The target was an antibiotic biosynthesis monooxygenase from Bacteroidota, and this is its sequence, which may be one domain of the protein: MDIFVKTITENMENKYLLHGRLTAKPGHKEVLADILIQASQLVSTAKGCKLYTVSHDKDDANSVYVTEIWENKDDHDNSLKVEGVRELIMKAMPILDGQPTKGQELEILGGTGI
The starting binder was an antibody Fv, with a heavy chain variable domain (HC) and a light chain variable domain (LC), each numbered straight through from its first residue: VH: QVQLVQSGAELKKPGSSVKVSCKASGYTFTDYYMNWVKQAPGQGLEWIGRIDPYDGDTHYNQDFKDKATLTVDKSTNTAYMELSSLRSEDTAVYYCARSSLGALADWGQGTLVTVSS VL: DIQMTQSPSTLSASVGDRVTITCKASENVRRLLSWYQQKPGKAPKLLIYGANRLQTGVPSRFSGSGSGTDFTLTISSLQPDDFATYYCGQDKSKPRTFGQGTKVEVK

In silico complex, binder last:
């Protein structure tokens, strides 16, 4: 117990994870996914980007999921300055069904592939 | 329609400087990076650098760090590139180009700078 | 810096031919690859961005493919307006870098 807790504590500079769901207007899921895939490609050039995935649930007709891992939250927040990211956000907004919600913000405690 | 209109051709002596302008219209100037690209006679394309017109932040190709200075005037929607200590190797057509979606989507007509004694 | 190498340097073709031009990057650029067309005395014109995305106003006979380090520009049926020099450019890392160009000329 103490060794396990000590190991977690010694890794207190935890990476930042954001997981969100975006719902498209009916018939716009593929367009929304494409916009987010373009965003993932641009963001991959940003400082601190460790993972950016765009996913769907095959049983959900209109939702697209984004999972991001960053060295820290500041690097994520600075990624909005990446060339083309704001432009893609503006293209996505009209095709969303309702207001976008903030995703889950998580601190990574450990794992493999991070 | 996005338009980038550059200043006219320049004939310069070695050791002098030149300032090339690029006036933008048809879009919100501060929303997109402005890039500069060199093309020497009969040669390919070489990226010089870019400027964020929103806050003036710049990034230069290391090969041009001591040669080129990029600025903007937000009040006139105009980007500038100044080339210093001109040499014959600086003879080229210089383009401004607006970034969109990661690529150089819109280009000015080019400005020929000729450096000769 | 990421080096971009195009093949061939020059290509002779006739109207109606299928033309392919390749571009190799020295490092993985993911899909952040653009294609440009340039005619003598004119500025480059963006054709393809994001490896396979057609720029607005570009004819559908132009297409792009590839990811990582190997990319291809294809003209499905060459038209008289397509005789020009073509450049690839990577958009992943600074400095941006371009291939040396491929001149497509009349056979």
């Amino acid at each position: 117990m103490d060794i396990f807790v000590k190991t977690i504590t010694e890794n207190m500079e935890n990476k930042y994870l954001l997981h969100g769901r975006l719902t498209a207007k009916p018939g716009h899921k593929e367009v929304l996914a494409d916009i987010l895939i373009q965003a993932s490609q641009l963001v991959s050039t940003a400082k601190g980007c460790k993972l950016y995935t765009v996913s769907h649930d095959k049983d959900d007709a209109n939702s697209v999921y984004v999972t991001e891992i960053w060295e820290n939250k500041d690097d994520h927040d600075n990624s909005l300055k990446v060339e083309g990211v704001r432009e893609l956000i503006m293209k996505a907004m009209p095709i969303l069904d309702g207001q976008p919600t903030k995703g889950q913000e998580l601190e990574i405690l450990g794992g493999t592939g991070i | 329609q996005v338009q980038l209109v550059q200043s006219g051709a320049e004939l310069k002596k070695p050791g002098s400087s030149v300032k090339v302008s690029c006036k933008a219209s048809g879009y919100t100037f501060t929303d997109y990076y402005m890039n500069w690209v060199k093309q020497a006679p009969g040669q390919g394309l070489e990226w010089i650098g870019r400027i964020d017109p929103y806050d003036g932040d710049t990034h230069y190709n290391q090969d041009f760090k001591d040669k080129a200075t990029l600025t903007v005037d937000k009040s006139t929607n105009t980007a500038y590139m100044e080339l210093s200590s001109l040499r014959s190797e600086d003879t080229a057509v210089y383009y401004c180009a607006r970034s969109s979606l990661g690529a150089l989507a819109d280009w000015g007509q080019g400005t020929l700078v000729t450096v000769s004694s | 810096d990421i080096q971009m190498t195009q093949s061939p340097s020059t290509l002779s073709a006739s109207v109606g031919d299928r033309v392919t031009i390749t571009c190799k990057a020295s490092e993985n650029v993911r899909r952040l690859l653009s294609w440009y067309q340039q005619k003598p005395g004119k500025a480059p014109k963006l054709l393809i961005y994001g490896a396979n995305r057609l720029q607005t106003g570009v004819p559908s006979r132009f297409s792009g493919s590839g990811s990582g380090t190997d990319f291809t520009l294809t003209i499905s049926s060459l038209q008289p307006d397509d005789f020009a020099t073509y450049y690839c450019g990577q958009d992943k890392s600074k400095p941006r870098t371009f291939g040396q160009g491929t001149k497509v000329e009349v056979k």
Every structure and every binding outcome I describe was computed, not measured, so experiments might tell a different story.

The first variant carried HC Tyr33Leu + LC Lys92His. Due to this pair, the interaction was predicted to be reinforced, so both mutations went into the template. HC Tyr33, in CDR-H1, had hydrogen-bonded to the backbone of the target's Lys81 and packed against its Glu83. Leucine kept only the packing. In CDR-L3, LC Lys92 had made just slight contact with the target's Thr45, whereas histidine packed against it. Perhaps that new contact made up for the lost hydrogen bond, but the two mutations were never tested apart.

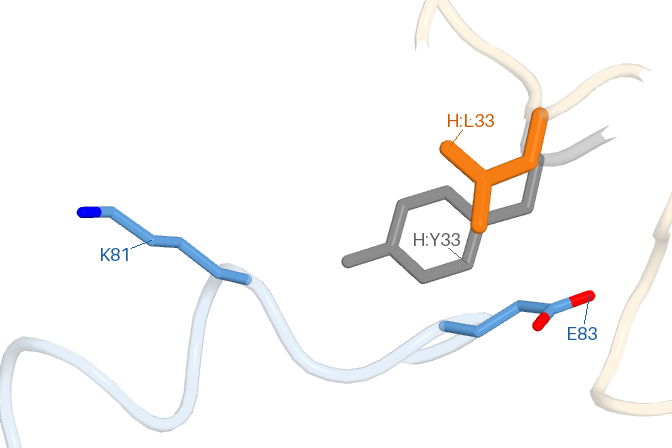
HC Tyr33Leu, with the old side chain in gray, the new one in orange and the target's Lys81 and Glu83 in blue. In every panel, a dashed line is a polar contact in that particular model; the text follows the consensus of the predictions, so the two can differ.

Next came HC Leu33Val, at the same CDR-H1 position. According to the prediction, this variant bound the target better than the template, and valine was carried forward. Leucine had packed against the target's Glu83, and valine did the same. Valine is the smaller of two greasy side chains, and neither can hydrogen-bond through its side chain. The listed contacts were therefore alike before and after, and they don't explain the gain.

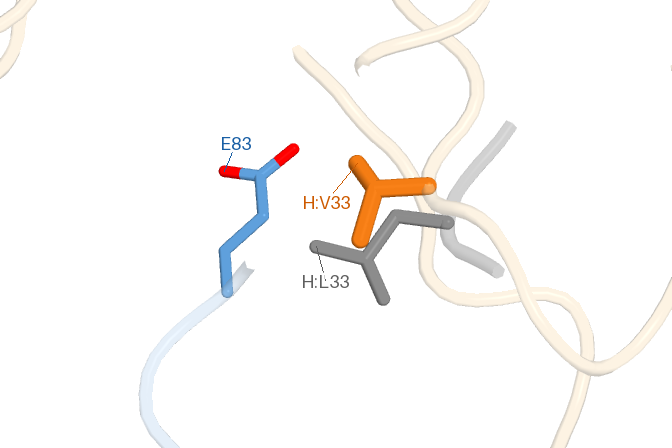
HC Leu33Val beside the target's Glu83.

The next variant combined HC Val33Tyr + HC Arg50Met. Introducing the pair into the binder raised its predicted affinity for the target, and both mutations were kept. Tyrosine, back at position 33, again hydrogen-bonded to the backbone of the target's Lys81 while packing on Glu83. In CDR-H2, HC Arg50 had made no steady contact with the target, and methionine touched Glu83 lightly. Elsewhere, the backbone of HC Thr30 gained a hydrogen bond to the target's Arg86, and LC Lys94 gained a salt bridge with Glu83. One likely contributor was tyrosine's hydroxyl, which can form a hydrogen bond that valine's side chain cannot.

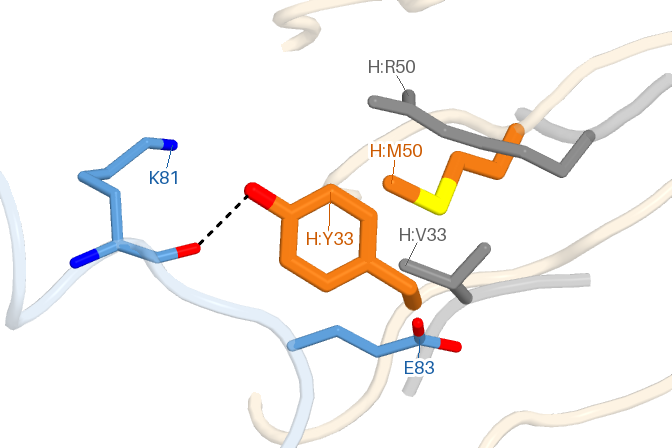
HC Val33Tyr + HC Arg50Met, with the target's Lys81 and Glu83.

Then three mutations went in together: HC Tyr33Met + HC Ser99Ala + LC Leu32Ile. Under this variant, interaction with the target was expected to be strongly disfavoured, so the template stayed as it was. Methionine and alanine both still packed on the target's Glu83, but the hydrogen bonds from HC Tyr33 to the backbone of Lys81 and from HC Ser99 to Glu83 were gone. LC Ile32 packed on the target's Gln41 much as leucine had. Also lost were the backbone bond from HC Thr30 to Arg86, the HC Asp52 salt bridge with Arg86 and the LC Lys94 salt bridge with Glu83. Losing so many polar contacts probably hurt, though we can't say which mutation set it off.

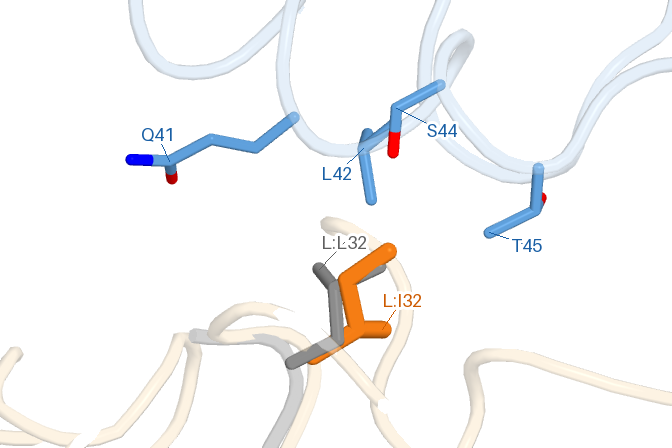
LC Leu32Ile, with the target's Gln41, Leu42, Ser44 and Thr45.

Another triple followed: HC Ser100His + HC Leu101Tyr + LC Arg30Ile. Due to these mutations, the interaction was predicted to be reinforced, and all three joined the template. In CDR-H3, HC Ser100 had hydrogen-bonded to the target's Glu87, and histidine packed on it instead. HC Tyr101 kept leucine's backbone hydrogen bond to Glu87 and its packing on Glu87 and Leu88, and added contact with Lys91. In CDR-L1, LC Arg30 had packed on the target's Ser44, while isoleucine only grazed Gln41 and Ser44. HC Met50 now packed on Glu83, and LC Leu32 on Leu42. The larger aromatic ring at HC 101 may have helped by covering more of the target's helix, but the credit can't be divided.

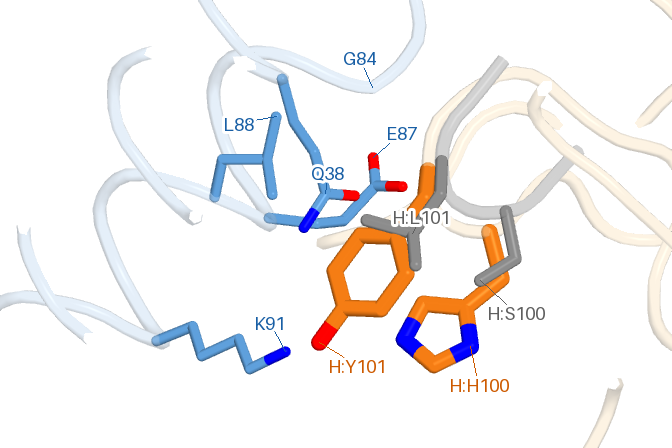
HC Ser100His + HC Leu101Tyr, with the target's Gln38, Gly84, Glu87, Leu88 and Lys91.

We stayed in CDR-H3 for HC Gly102Tyr + HC Leu104His. According to the prediction, this variant bound the target far worse than the template, and neither mutation was kept. HC Gly102 had lain close to the target's Leu42, Glu83, Gly84 and Glu87, touching each only lightly, and HC Leu104 had brushed Glu83. With the replacements, the model could not settle on a reliable binding arrangement, so there were no new contacts to interpret. A plausible reason is size: tyrosine is far bulkier than glycine, and it was placed right against the target. Histidine's share remains unknown.

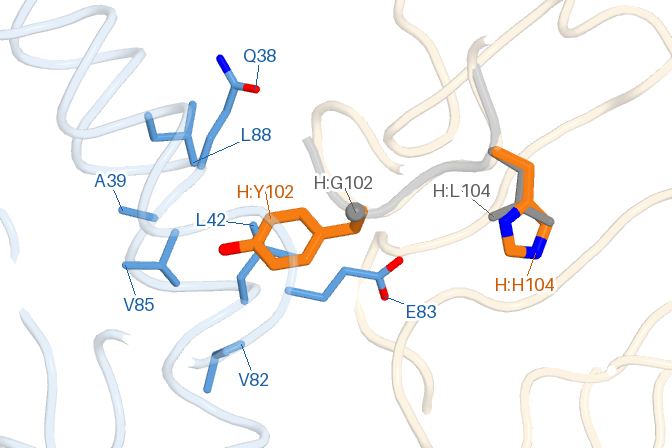
HC Gly102Tyr + HC Leu104His, laid onto the earlier design's pose, with the target's Gln38, Ala39, Leu42, Val82, Glu83, Val85 and Leu88.

The next variant replaced two tyrosines at once, with HC Tyr33Ser + HC Tyr101Asn. Introducing this pair into the binder sharply lowered its predicted affinity for the target, and the template was unchanged. HC Tyr33 had been bonding to the backbone of Lys81 and packing on Glu83, while HC Tyr101 had covered Glu87, Leu88 and Lys91 on the target's helix. Again, no dependable pose came out for the variant. Serine and asparagine are small and polar, so they probably couldn't replace the surface covered by two aromatic rings. Which loss mattered more was left open.

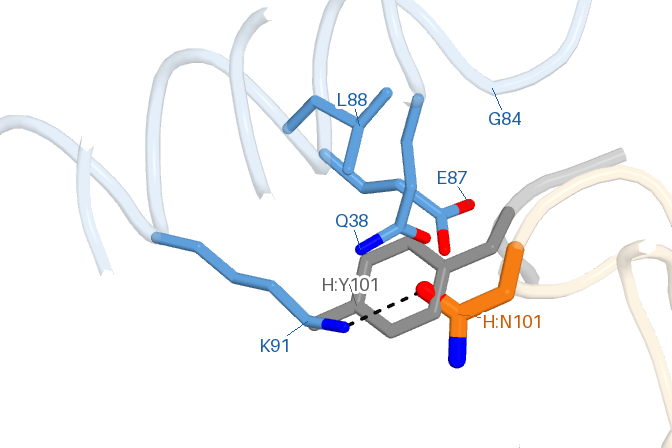
HC Tyr101Asn, with the target's Gln38, Gly84, Glu87, Leu88 and Lys91.

A single light chain mutation came next, LC Arg96Gln in CDR-L3. Under this variant, interaction with the target was expected to be strongly disfavoured, so arginine stayed. LC Arg96 had formed a salt bridge with the target's Glu83, and with glutamine the model lost its confident placement of the binder. Glutamine is polar but uncharged, so it can't form a salt bridge with a glutamate. As this mutation was made alone, the predicted loss belongs to it.

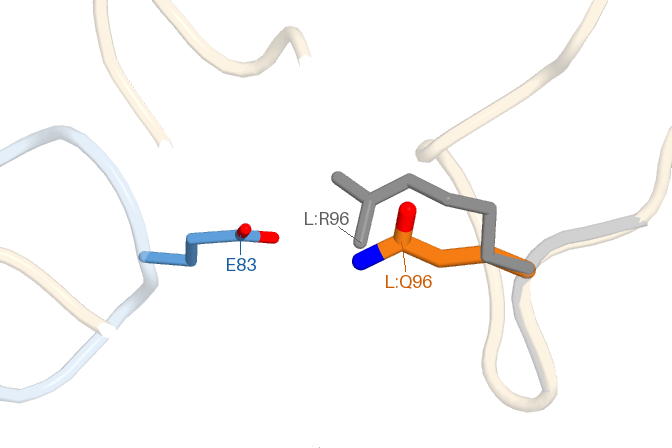
LC Arg96Gln, laid onto the earlier design's pose, with the target's Glu83.

Then HC Ala105Gly was tried, toward the end of CDR-H3. Due to this mutation, the interaction was predicted to be reinforced, and glycine entered the template. Neither alanine nor glycine made steady contact with the target, so any effect had to be indirect. Elsewhere, HC Asn35 gained a hydrogen bond to the target's Glu83 and HC Ser99 gained one to Glu87, while HC His100 lost its packing on Glu87. Glycine gives a backbone more freedom, which may have let the loop settle differently.

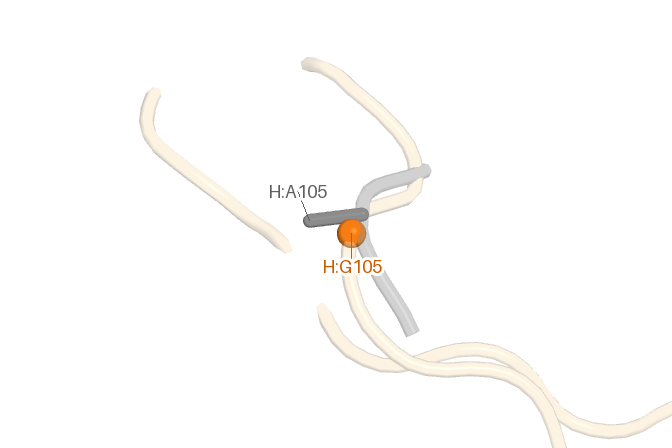
HC Ala105Gly, with no target residue close enough to be drawn.

In CDR-H1, the next variant was HC Asp31Gly. According to the prediction, it bound the target about as well as the template did, and aspartate was retained. HC Asp31 had packed on the target's Met90. Glycine, with no side chain to speak of, made only passing contact with Arg86, Glu87 and Met90. The aspartate's packing therefore seemed to contribute little by itself.

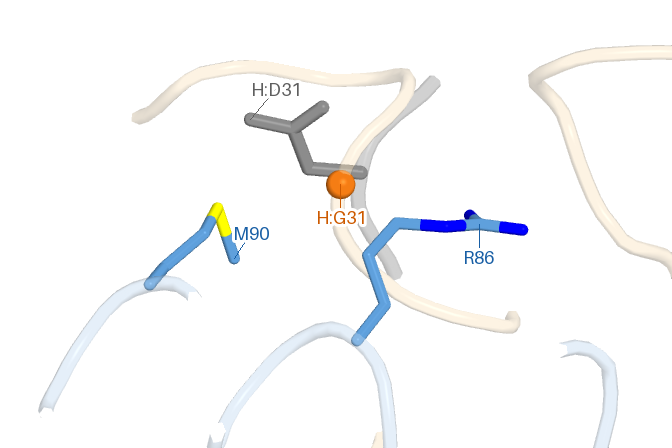
HC Asp31Gly, with the target's Arg86 and Met90.

Two positions we had seen before came up again in HC Tyr33Thr + HC Tyr101Val. Introducing this pair into the binder lowered its predicted affinity for the target, and both tyrosines stayed. HC Thr33 still packed on Glu83 and hydrogen-bonded to it, but the bond to the backbone of Lys81 was gone. HC Val101 kept the backbone bond to Glu87 and packed on the target's Gln38, Leu42 and Leu88, no longer on Glu87 or Lys91. HC Tyr54 gained packing on Arg86. Against that, HC Asp31 lost its packing on Met90, HC Asp52 its salt bridge with Lys81 and LC Leu32 its packing on Leu42. The smaller side chains may have held the interface less firmly, but the pair can't be split.

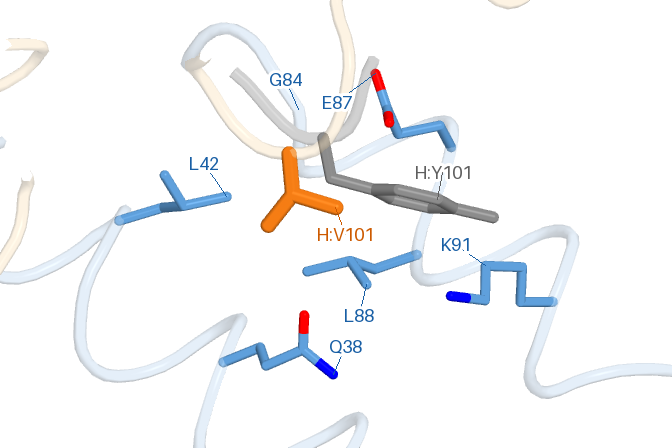
HC Tyr101Val, with the target's Gln38, Leu42, Gly84, Glu87, Leu88 and Lys91.

One mutation in each chain made up the next variant, HC Thr30Trp + LC Arg31Thr. With both in place, interaction with the target was expected to be essentially unaffected, so neither was taken forward. HC Thr30 had bonded to the target's Arg86 through its backbone, and tryptophan did too, which fits a contact that doesn't rely on the side chain. LC Arg31 had barely reached the target's Gln41, and threonine hydrogen-bonded to it, with no clear net benefit.

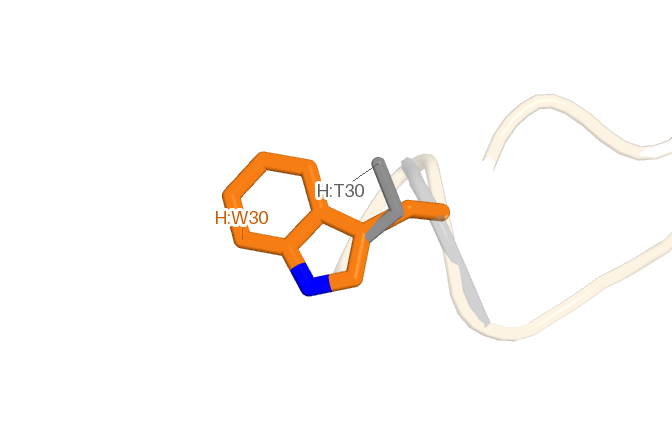
HC Thr30Trp, with no target residue close enough to be drawn.

Back at position 33, HC Tyr33Phe was tested alone. Due to this mutation, the interaction was predicted to be neither strengthened nor weakened to any real degree, and tyrosine stayed in the template. Phenylalanine lacks the hydroxyl, so the hydrogen bond to the backbone of Lys81 disappeared, yet the ring packed on both Lys81 and Glu83. That packing may have offset the missing bond.

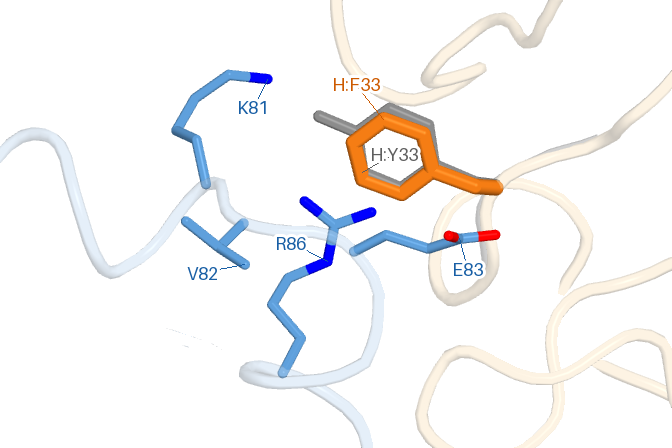
HC Tyr33Phe, with the target's Lys81, Val82, Glu83 and Arg86.

The following variant was HC His100Ser, restoring the residue the starting binder had there. According to the prediction, it bound the target worse than the template, so histidine stayed. Both side chains touched Glu87 only lightly. The visible changes were at neighbouring positions, where HC Asn35 lost its hydrogen bond to Glu83 and HC Ser99 lost its bond to Glu87. Histidine may have been helping to hold that arrangement, though its own contacts don't show how.

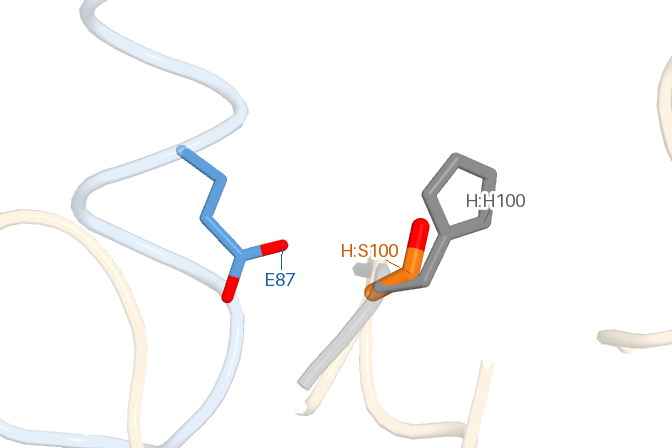
HC His100Ser, with the target's Glu87.

Next, arginine was placed in both chains, as HC Asp55Arg + LC Tyr49Arg. Introducing the two into the binder lowered its predicted affinity for the target, and neither was kept. In CDR-H2, HC Asp55 had formed a salt bridge with the target's Lys81. Arginine packed on that lysine but put like charge near both Lys81 and Arg86. In the light chain framework, LC Arg49 gained a hydrogen bond to Gln38 but sat near the positive Lys91. HC Asp52 also lost its salt bridge with Lys81. Repulsion between positive charges is the likeliest reason, with the two shares unresolved.

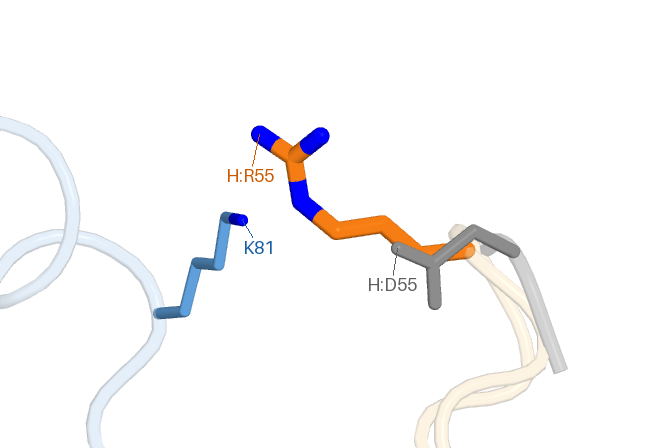
HC Asp55Arg, with the target's Lys81.

Then came HC Tyr101Phe + HC Gly102Leu, side by side in CDR-H3. Under this variant, interaction with the target was expected to be strongly disfavoured, and the template held. HC Phe101 kept the backbone bond to Glu87 but packed on Gln38 in place of Glu87, Leu88 and Lys91. HC Leu102 packed on Leu42 and Glu83, where glycine had only skimmed the surface. HC His100 gained a hydrogen bond to Glu87, while HC Asn35 and HC Ser99 lost theirs and HC Asp31 lost its packing on Met90. Leucine's extra bulk may have shifted the loop, but the mutations weren't separated.

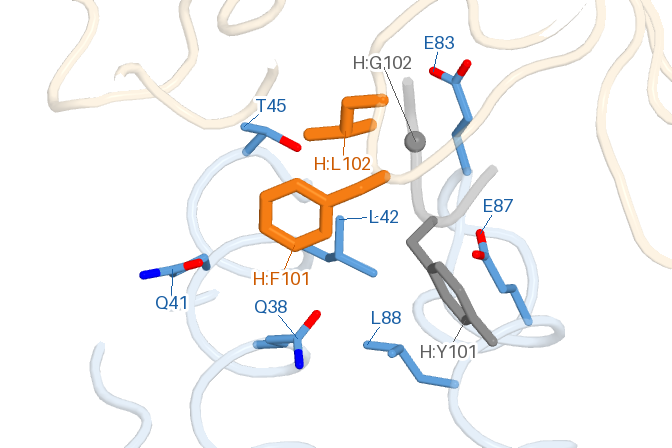
HC Tyr101Phe + HC Gly102Leu, with the target's Gln38, Gln41, Leu42, Thr45, Glu83, Glu87 and Leu88.

That left the template from HC Ala105Gly as the best design overall, predicted to bind far better than the starting binder. It differed from the start by HC Arg50Met, HC Ser100His, HC Leu101Tyr, HC Ala105Gly, LC Arg30Ile and LC Lys92His, with HC 33 back to tyrosine: VH: QVQLVQSGAELKKPGSSVKVSCKASGYTFTDYYMNWVKQAPGQGLEWIGMIDPYDGDTHYNQDFKDKATLTVDKSTNTAYMELSSLRSEDTAVYYCARSHYGALGDWGQGTLVTVSS VL: DIQMTQSPSTLSASVGDRVTITCKASENVIRLLSWYQQKPGKAPKLLIYGANRLQTGVPSRFSGSGSGTDFTLTISSLQPDDFATYYCGQDHSKPRTFGQGTKVEVK

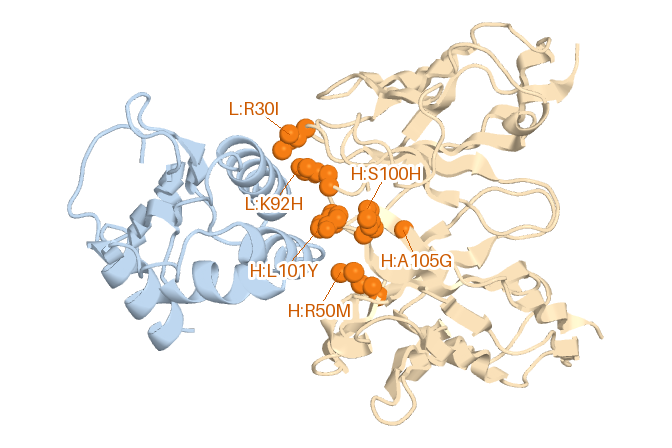
The whole final complex, with the target in pale blue, the binder in pale orange and the side chains that differ from the start shown as orange spheres.

So what did this target want from a binder, as far as the predictions go? Above all, they favored positive charge facing Glu83. LC Arg96 supplied it, and losing that charge was costly even as a lone mutation. LC Lys94 reached the same glutamate, and LC Arg53 paired with Asp34, though neither was mutated.

Around Lys81 and Arg86, the predictions favored negative charge, from HC Asp52 and HC Asp55. Arginine at HC 55 is best avoided, with the caution that it was tested only alongside LC Tyr49Arg.

At HC 33, an aromatic ring looked like the safe choice, with tyrosine and phenylalanine about equal. Leucine and valine appeared in improving variants earlier on, so the position isn't strictly aromatic, while methionine, serine and threonine appeared only in losing combinations. At HC 101, tyrosine was favored for its reach across Glu87, Leu88 and Lys91. Asparagine, valine and phenylalanine all fared worse there, but always with a second mutation.

The rest of CDR-H3 seemed to want histidine at 100 and glycine at 105. Glycine also looked best at 102, since both variants with a bulky residue there fell far behind, though each carried another change. LC His92 packed well on Thr45, but its benefit was never isolated. HC Asp31 tolerated glycine, and HC Thr30 and LC Arg31 tolerated being changed together, so the predictions gave little reason to spend effort there.